Engineer: The target is a CPBP family intramembrane metalloprotease from Clostridia: MKRQTKNWIVFTLALYTTMFILIPPKRGPKVAPFGFYLGFIHASILNYFTAKIYKLWKYPGDILLKGIPIFTCLSWVPIANIFAYFFPYRKNSIFKAGYILMFASATTAVQHIHGFIGMWESKKWRTMYTFPLAVFTHTIMTLFLPLFNLKNIRENH

The starting design is an 84-residue minibinder: KDKKIEKKREDTKAVLKMLQVQKKFAKALMKEAKADDDSSGPDDPDDPDNPDDAEFVYFLNAAVQLLEIIMQILEEILEKAEKR

Predicted starting complex, target first:
């Protein structure tokens, strides 16, 4: 198995482990549908266009299923679940914007680090373009949150 | 290639500047979240002190610490490249 393939598997497993530590097991099933649709499906659509169709970048060492980088897209499940679980539902718009910007900054920085370790390779792309793209994708996640009835997920009854 | 290396160095600097700004903003939000929690009317039966705000503040603090670690990694990469 290539080292880059192991790196993607390890990265994905580390994110799932983090999710299980941060989100109590009783509340996990409530966020899981969000993680599937706004994490895995959303990332699959994005990577189909950005990596496969427009070839803006590639994910060396990821296992491809019909041109979709499978572990890269799976890694977005725990990210989306964490995003939805800790989202500041009851705070004003400044908190919500700051939350989105924090995730977008982390996405940009982590993608850049992936570039140094061979897990991501830019083709027609510069790392800083990822920041506005990540703001857009996390805004999409935010707009879909009401459909999943998660406003009270951190409240203990 | 020198051109590829220089682009990566430039991108690293841009990411570091972005993270510096984001860390300041995240710390400001954490400070405001703590102030909101402290000032949430103690006599409101429909709005008691909410431990879920404590979870949000803990998450923000962990996120700031992660951003600092990422910045340290990138600064080390940049320092080694400039030293050569």
């Amino acid at each position: 198995m290539k080292r880059q393939t192991k790196n993607w598997i390890v990265f994905t497993l580390a994110l799932y482990t983090t999710m299980f530590i941060l989100i109590p097991p009783k509340r996990g099933p409530k966020v899981a549908p969000f993680g599937f649709y706004l994490g895995f499906i959303h990332a699959s659509i994005l990577n189909y266009f950005t990596a496969k169709i427009y070839k803006l970048w590639k994910y060396p060492g990821d296992i491809l299923l019909k041109g979709i980088p499978i572990f890269t897209c799976l890694s977005w499940v725990p990210i989306a679940n964490i995003f939805a679980y800790f989202f500041p539902y009851r705070k004003n718009s400044i908190f919500k914007a700051g939350y989105i910007l924090m995730f977008a900054s982390a996405t940009t920085a982590v993608q850049h680090i992936h570039g140094f370790i061979g897990m991501w390779e830019s083709k027609k792309w510069r790392t800083m373009y990822t920041f506005p793209l990540a703001v857009f994708t996390h805004t999409i996640m935010t707009l879909f949150l009401p459909l999943f009835n998660l406003k009270n997920i951190r409240e203990n009854h | 290639k020198d051109k590829k290396i220089e682009k990566k160095r430039e991108d690293t600097k841009a990411v570091l500047k972005m993270l510096q700004v984001q860390k300041k903003f995240a710390k400001a939000l954490m400070k405001e979240a703590k102030a909101d929690d402290d000032s949430s009317g103690p006599d409101d039966p429909d709005d008691p002190d909410n431990p879920d705000d404590a979870e949000f503040v803990y998450f923000l603090n962990a996120a700031v610490q992660l951003l600092e670690i990422i910045m340290q990694i990138l600064e080390e990469i940049l320092e080694k490249a400039e030293k050569r």

Where does it sit?

Analyst: Its two helices cover a largely nonpolar target surface running from Phe95 to Phe116. Helix 1 also reaches target Arg126 and Met128, and helix 2 reaches target Arg27 and Phe86. All structures and binding effects here are predictions from modelled interfaces, not measurements.

Engineer: What does Asp11Glu + Phe25Met + Asp36Thr + Asp53Tyr do to the binder?

Analyst: It is predicted to weaken binding. Glu11 trades the salt bridge with target Arg126 for hydrogen bonds to Thr127, and Thr36 loses the bridge to target Lys91. Giving up both charge pairs may be the cost.

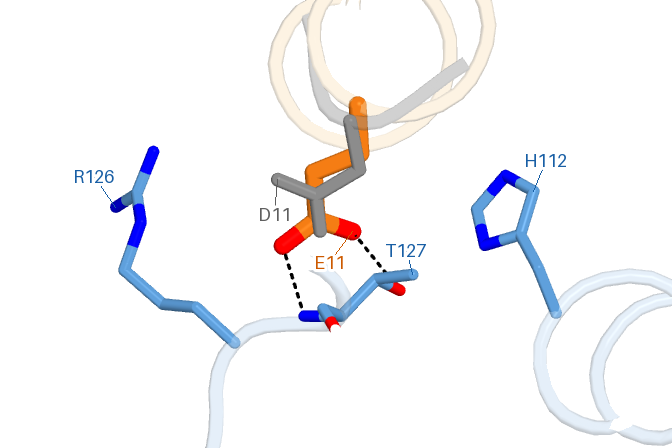
Asp11Glu, old side chain gray and new orange, with target His112, Arg126 and Thr127 in blue. Only one of the repeated predictions is pictured each time, with dashes for its possible hydrogen bonds; the text counts only contacts that most of the models share.

Engineer: And Lys8Glu + Asp11Leu + Phe25Ile + Glu55Asp?

Analyst: That is expected to hurt badly. Leu11 cannot pair with target Arg126, and Ile25 leaves target Ile94 and Gly98. Asp55 keeps its charge but seems too short to bond with target Arg27 and Tyr85.

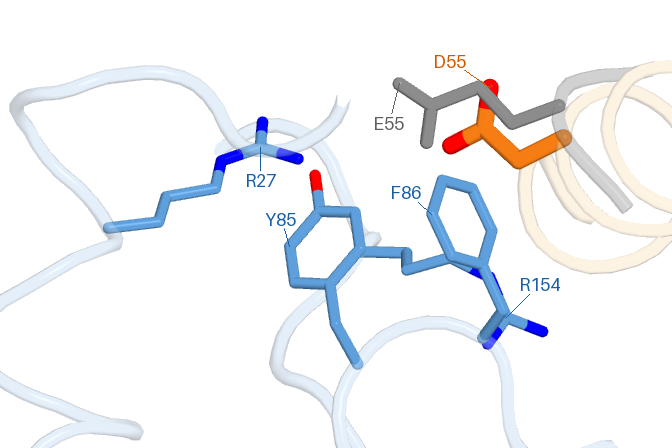
Glu55Asp beside target Arg27, Tyr85 and Arg154.

Engineer: What about Asp11Glu + Leu19Glu + Gln22Glu + Phe59Tyr?

Analyst: This mutant is predicted to be strongly deleterious, and its placement is too uncertain to read contacts. Leu19 and Gln22 normally lie along the uncharged surface around target Ser105, where burying acids is probably costly.

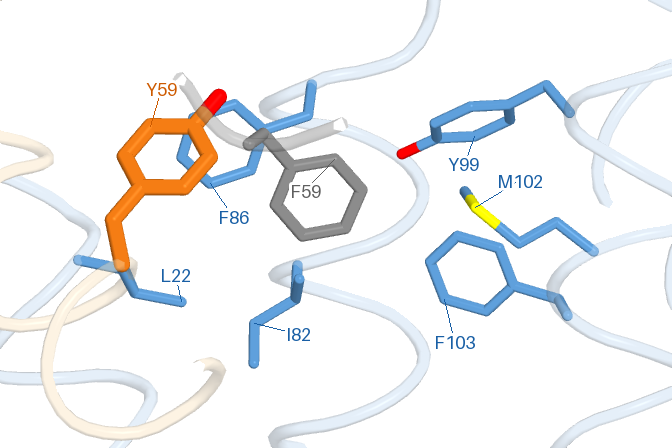
Phe59Tyr laid onto the earlier design's pose, near target Ile82, Phe86 and Phe103.

Engineer: How does Asp36Ser + Asp53Gly + Ile70Lys + Leu74Ala fare?

Analyst: It is predicted to be very harmful. Ala74 loses leucine's contact with target Ile113, while Lys70 brings a charge near that same hydrophobic patch. Either could contribute.

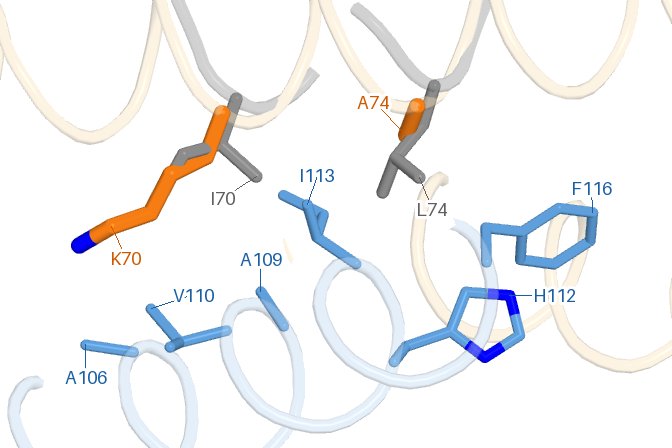
Ile70Lys + Leu74Ala near target Ala109, Val110 and Ile113.

Engineer: Glu10Asp + Ala14His + Val15Met + Phe56Tyr?

Analyst: These edits are predicted to weaken binding sharply. Met15 touches more of the target than valine does, but binder Lys7, Asp11 and Met18 lose packing along target Arg126 to Met128, perhaps through crowding. Tyr56 also loses target Tyr99.

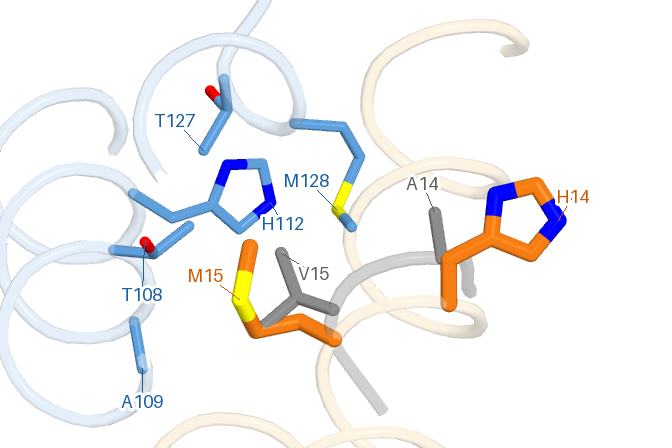
Ala14His + Val15Met with target His112, Thr127 and Met128.

Engineer: What happens with Val15Asn + Met18Gln + Leu19Ala + Phe25Ile?

Analyst: It is expected to hurt greatly. Asn15 and Gln18 form hydrogen bonds, but position 18 loses target Thr108 and Met128, and Ala19 only grazes target Ser105. Polar bonds apparently cannot replace nonpolar packing here.

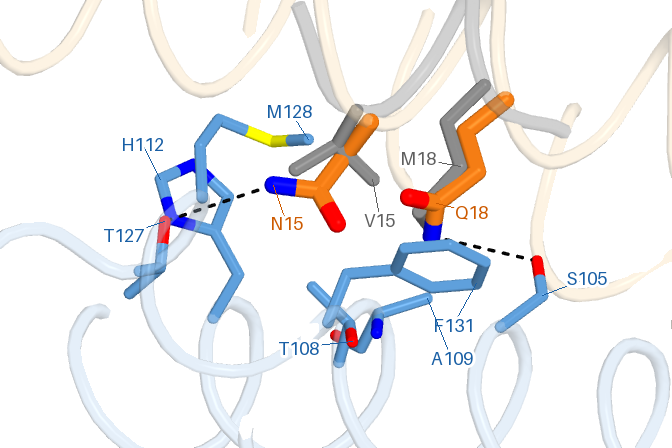
Val15Asn + Met18Gln facing target Ser105, Ala109 and Met128.

Engineer: And Ala33Asp + Asp36Tyr + Phe59Tyr + Ile70Val?

Analyst: The combination is predicted to be deleterious. Asp33 takes over the bridge to target Lys91. However, Phe59 nestles among target Ile82, Phe86, Tyr99, Met102 and Phe103, and tyrosine keeps only Phe86, suggesting its hydroxyl suits this hydrophobic pocket poorly. Binder Glu55 loses its partners too.

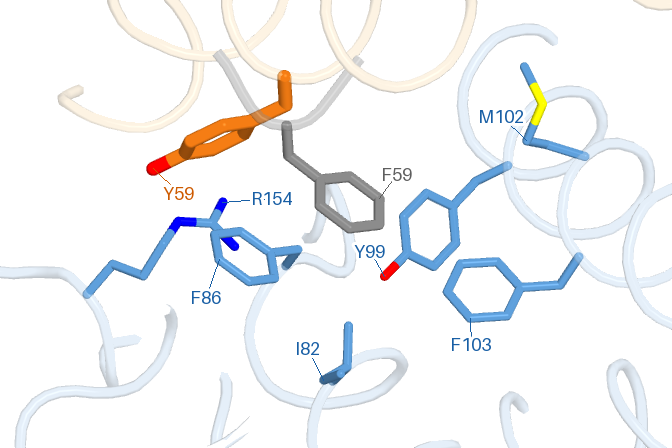
Phe59Tyr with target Ile82, Phe86, Tyr99 and Phe103.

Engineer: What of Lys7Ile + Glu10Trp + Asp11Gln + Phe59Thr?

Analyst: Binding is predicted to weaken greatly. Positions 7 and 11 both release target Arg126, and Thr59, probably too small for the pocket, retains only target Phe86. The starting design remains the running best.

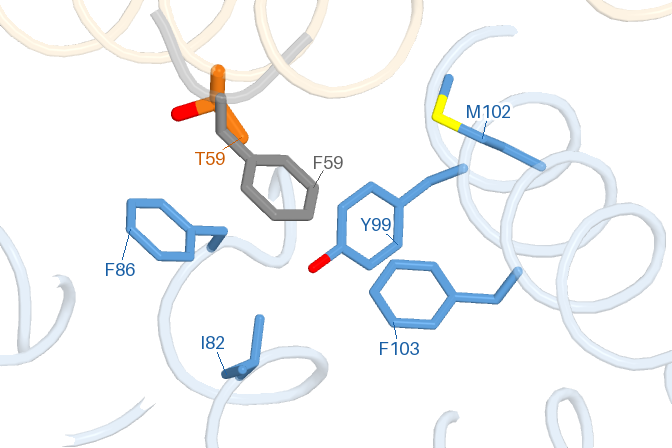
Phe59Thr with target Ile82, Phe86 and Phe103.

Engineer: How about Ala14Gln + Gln22Val + Asp53Asn + Ile77Met?

Analyst: This mutant is predicted to be beneficial and becomes the running best. Val22 sets a nonpolar group against target Met102, Asn53 hydrogen-bonds to target Lys91, and Met77 spans target Ile113 as well as Phe116. Gln14 still meets target Met128. Better hydrophobic matching may contribute, though no edit is isolated.

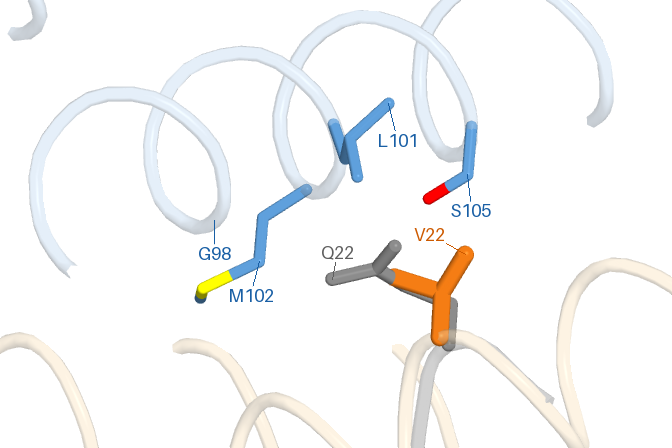
Gln22Val beside target Leu101, Met102 and Ser105.

Engineer: On that design, Lys8Ala + Thr12Asn + Leu67His + Ala81Leu?

Analyst: It is predicted to strengthen binding, so these edits also join the running best. Where leucine makes only glancing contact, His67 rests on target Met102 and hydrogen-bonds to Ser105. Ala8 gives up target Gly115 and Phe116, but binder Leu81 and Lys80 now cover that ring. Asn12 keeps a hydrogen bond to target His112. The gains on helix 2 plausibly outweigh the losses.

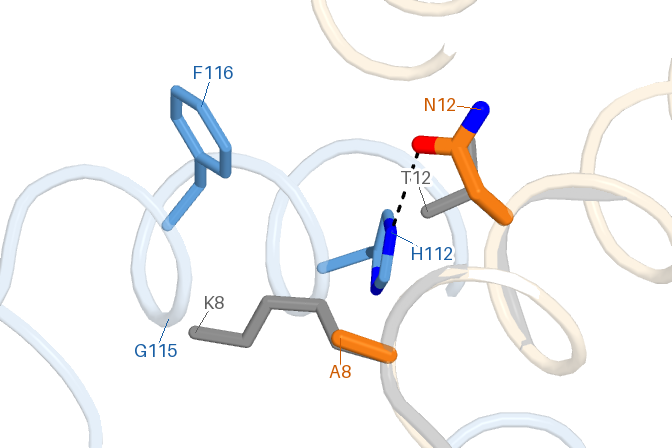
Lys8Ala + Thr12Asn near target His112, Gly115 and Phe116.

Engineer: Val15Lys + Glu55Phe + Ile73Trp + Met77Ile?

Analyst: That set is predicted to be highly harmful, with no reliable binding position. Judging from the running best, Lys15 would bury a charge against target Ala109 and His112, and Phe55 could not form the salt bridge with target Arg27.

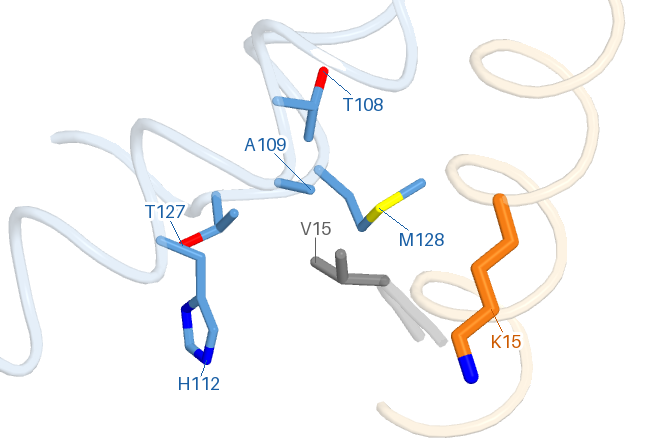
Val15Lys laid onto the earlier design's pose, near target Ala109 and His112.

Engineer: What does Leu19His + Val22Ala + Leu29Tyr + Glu55Asp do?

Analyst: It is expected to hurt. Tyr29 adds a hydrogen bond to the backbone of target Phe95 and reaches Tyr99 and Met102. Yet His19 and Ala22 hardly engage the target, and Asp55 again loses the bonds to target Arg27 and Tyr85.

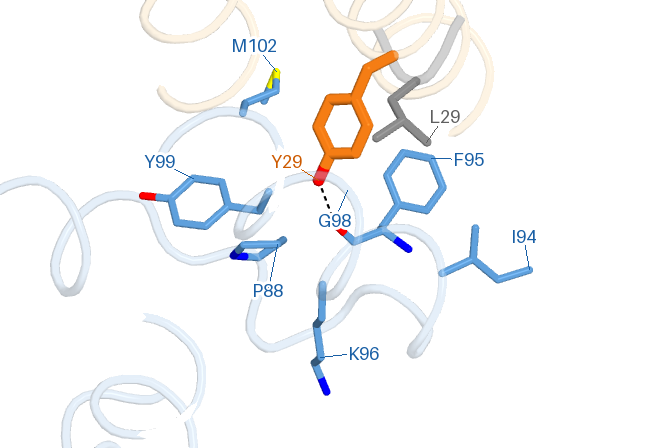
Leu29Tyr among target Phe95, Gly98, Tyr99 and Met102.

Engineer: And Asp11Lys + Gln14Ile + Leu19Gln + Pro51Ser?

Analyst: A deleterious effect is predicted, although Gln19 and Ser51 gain hydrogen bonds to the target backbone. Lys11 replaces the acid paired with target Arg126 by a like charge, and binder positions 14 and 18 lose target Met128.

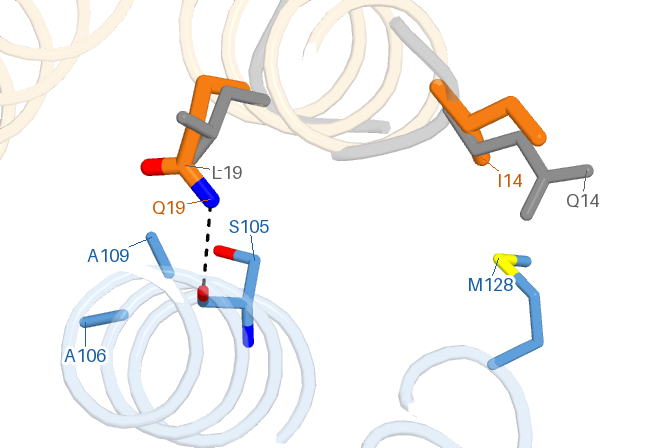
Gln14Ile + Leu19Gln with target Ser105, Ala109 and Met128.

Engineer: What about Asn12Thr + Met18Leu + Glu68Gln + Lys80Ile?

Analyst: It is predicted to be neutral, so the running best stays. Leu18, similarly hydrophobic, keeps methionine's partners, Thr12 still bonds to target His112, and Ile80 still lies against target Phe116. Position 68 makes no lasting contact either way.

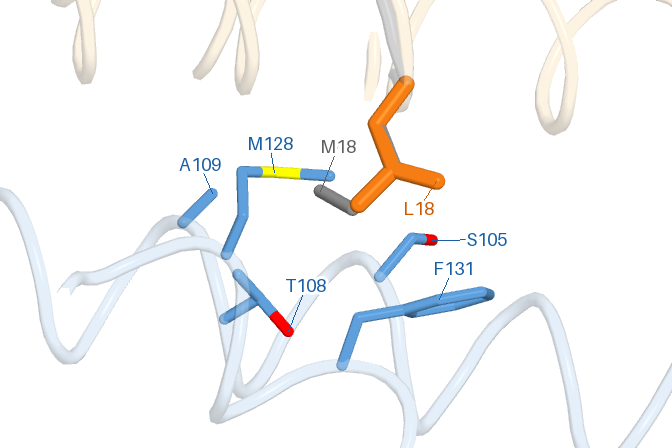
Met18Leu among target Ser105, Thr108, Met128 and Phe131.

Engineer: Val22His + Pro42Glu + Asn53Met + Leu74Ile?

Analyst: This mutant is predicted to weaken binding severely. His22 leaves target Met102 for Phe131, and Met53 loses the hydrogen bond to target Lys91. Binder Asn12, Leu19 and Phe25 also shed packing, so the bulkier histidine may displace helix 1.

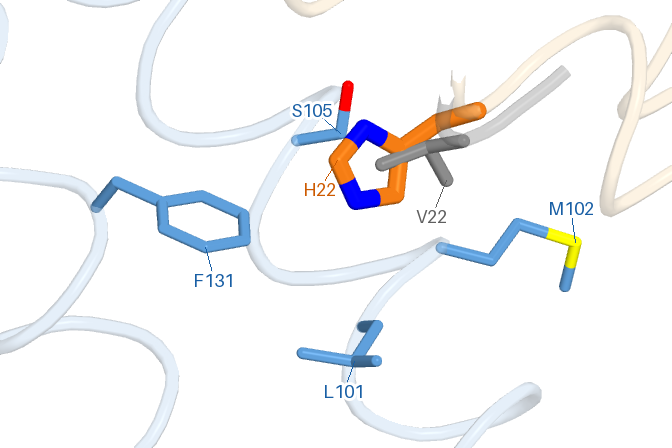
Val22His with target Leu101, Met102, Ser105 and Phe131.

Engineer: How does Gln14Gly + Leu29Met + Ala33Leu + Phe56Ile fare?

Analyst: It is predicted to be harmful. Met29 and Leu33 broaden their contacts, but Gly14 has no side chain to offer target Met128, and Ile56 loses target Lys91 and Tyr99 while gaining Arg154. An aromatic ring may fit there better.

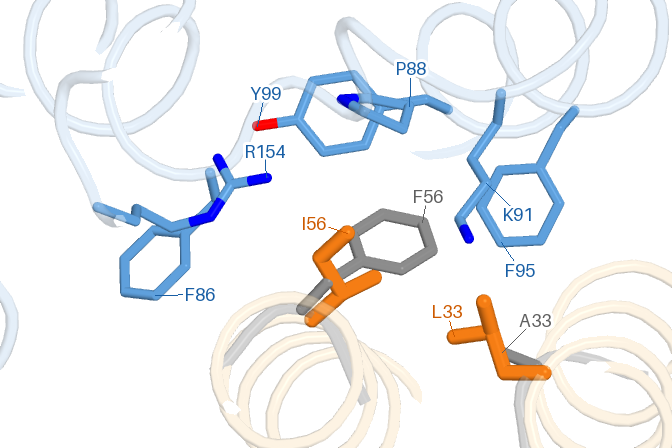
Ala33Leu + Phe56Ile near target Pro88, Lys91, Phe95 and Tyr99.

Engineer: Which design is best overall?

Analyst: The predictions favor the start plus Lys8Ala + Thr12Asn + Ala14Gln + Gln22Val + Asp53Asn + Leu67His + Ile77Met + Ala81Leu, whose interface is modelled with confidence: KDKKIEKAREDNKQVLKMLQVVKKFAKALMKEAKADDDSSGPDDPDDPDNPDNAEFVYFLNAAVQLHEIIMQILEEMLEKLEKR

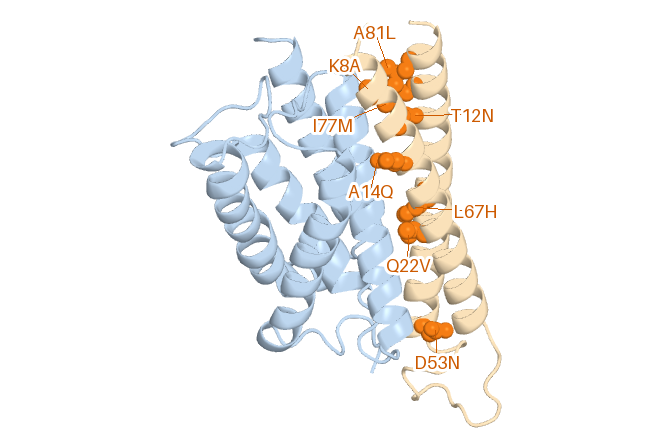
The final complex, target pale blue and binder pale orange, with side chains changed from the start as orange spheres.

Engineer: So what does this target want from a binder?

Analyst: The predictions favor a nonpolar core with polar anchors, though edits come in groups, so individual roles are inferred. On binder helix 1, that means Val15, methionine or leucine at 18, Leu19, compact Val22 and Phe25. On helix 2, it means Phe56 and Phe59 among the target's aromatics, and Leu74, Met77 and Leu81 over target Ile113 and Phe116.

The favored anchors pair binder Asp11 with target Arg126, Glu55 with target Arg27 and Tyr85, Asn53 with target Lys91, and His67 with target Ser105. The predictions argue against putting charges in the core, trimming its hydrophobic side chains, replacing its phenylalanines, or altering the length or charge of Asp11 and Glu55.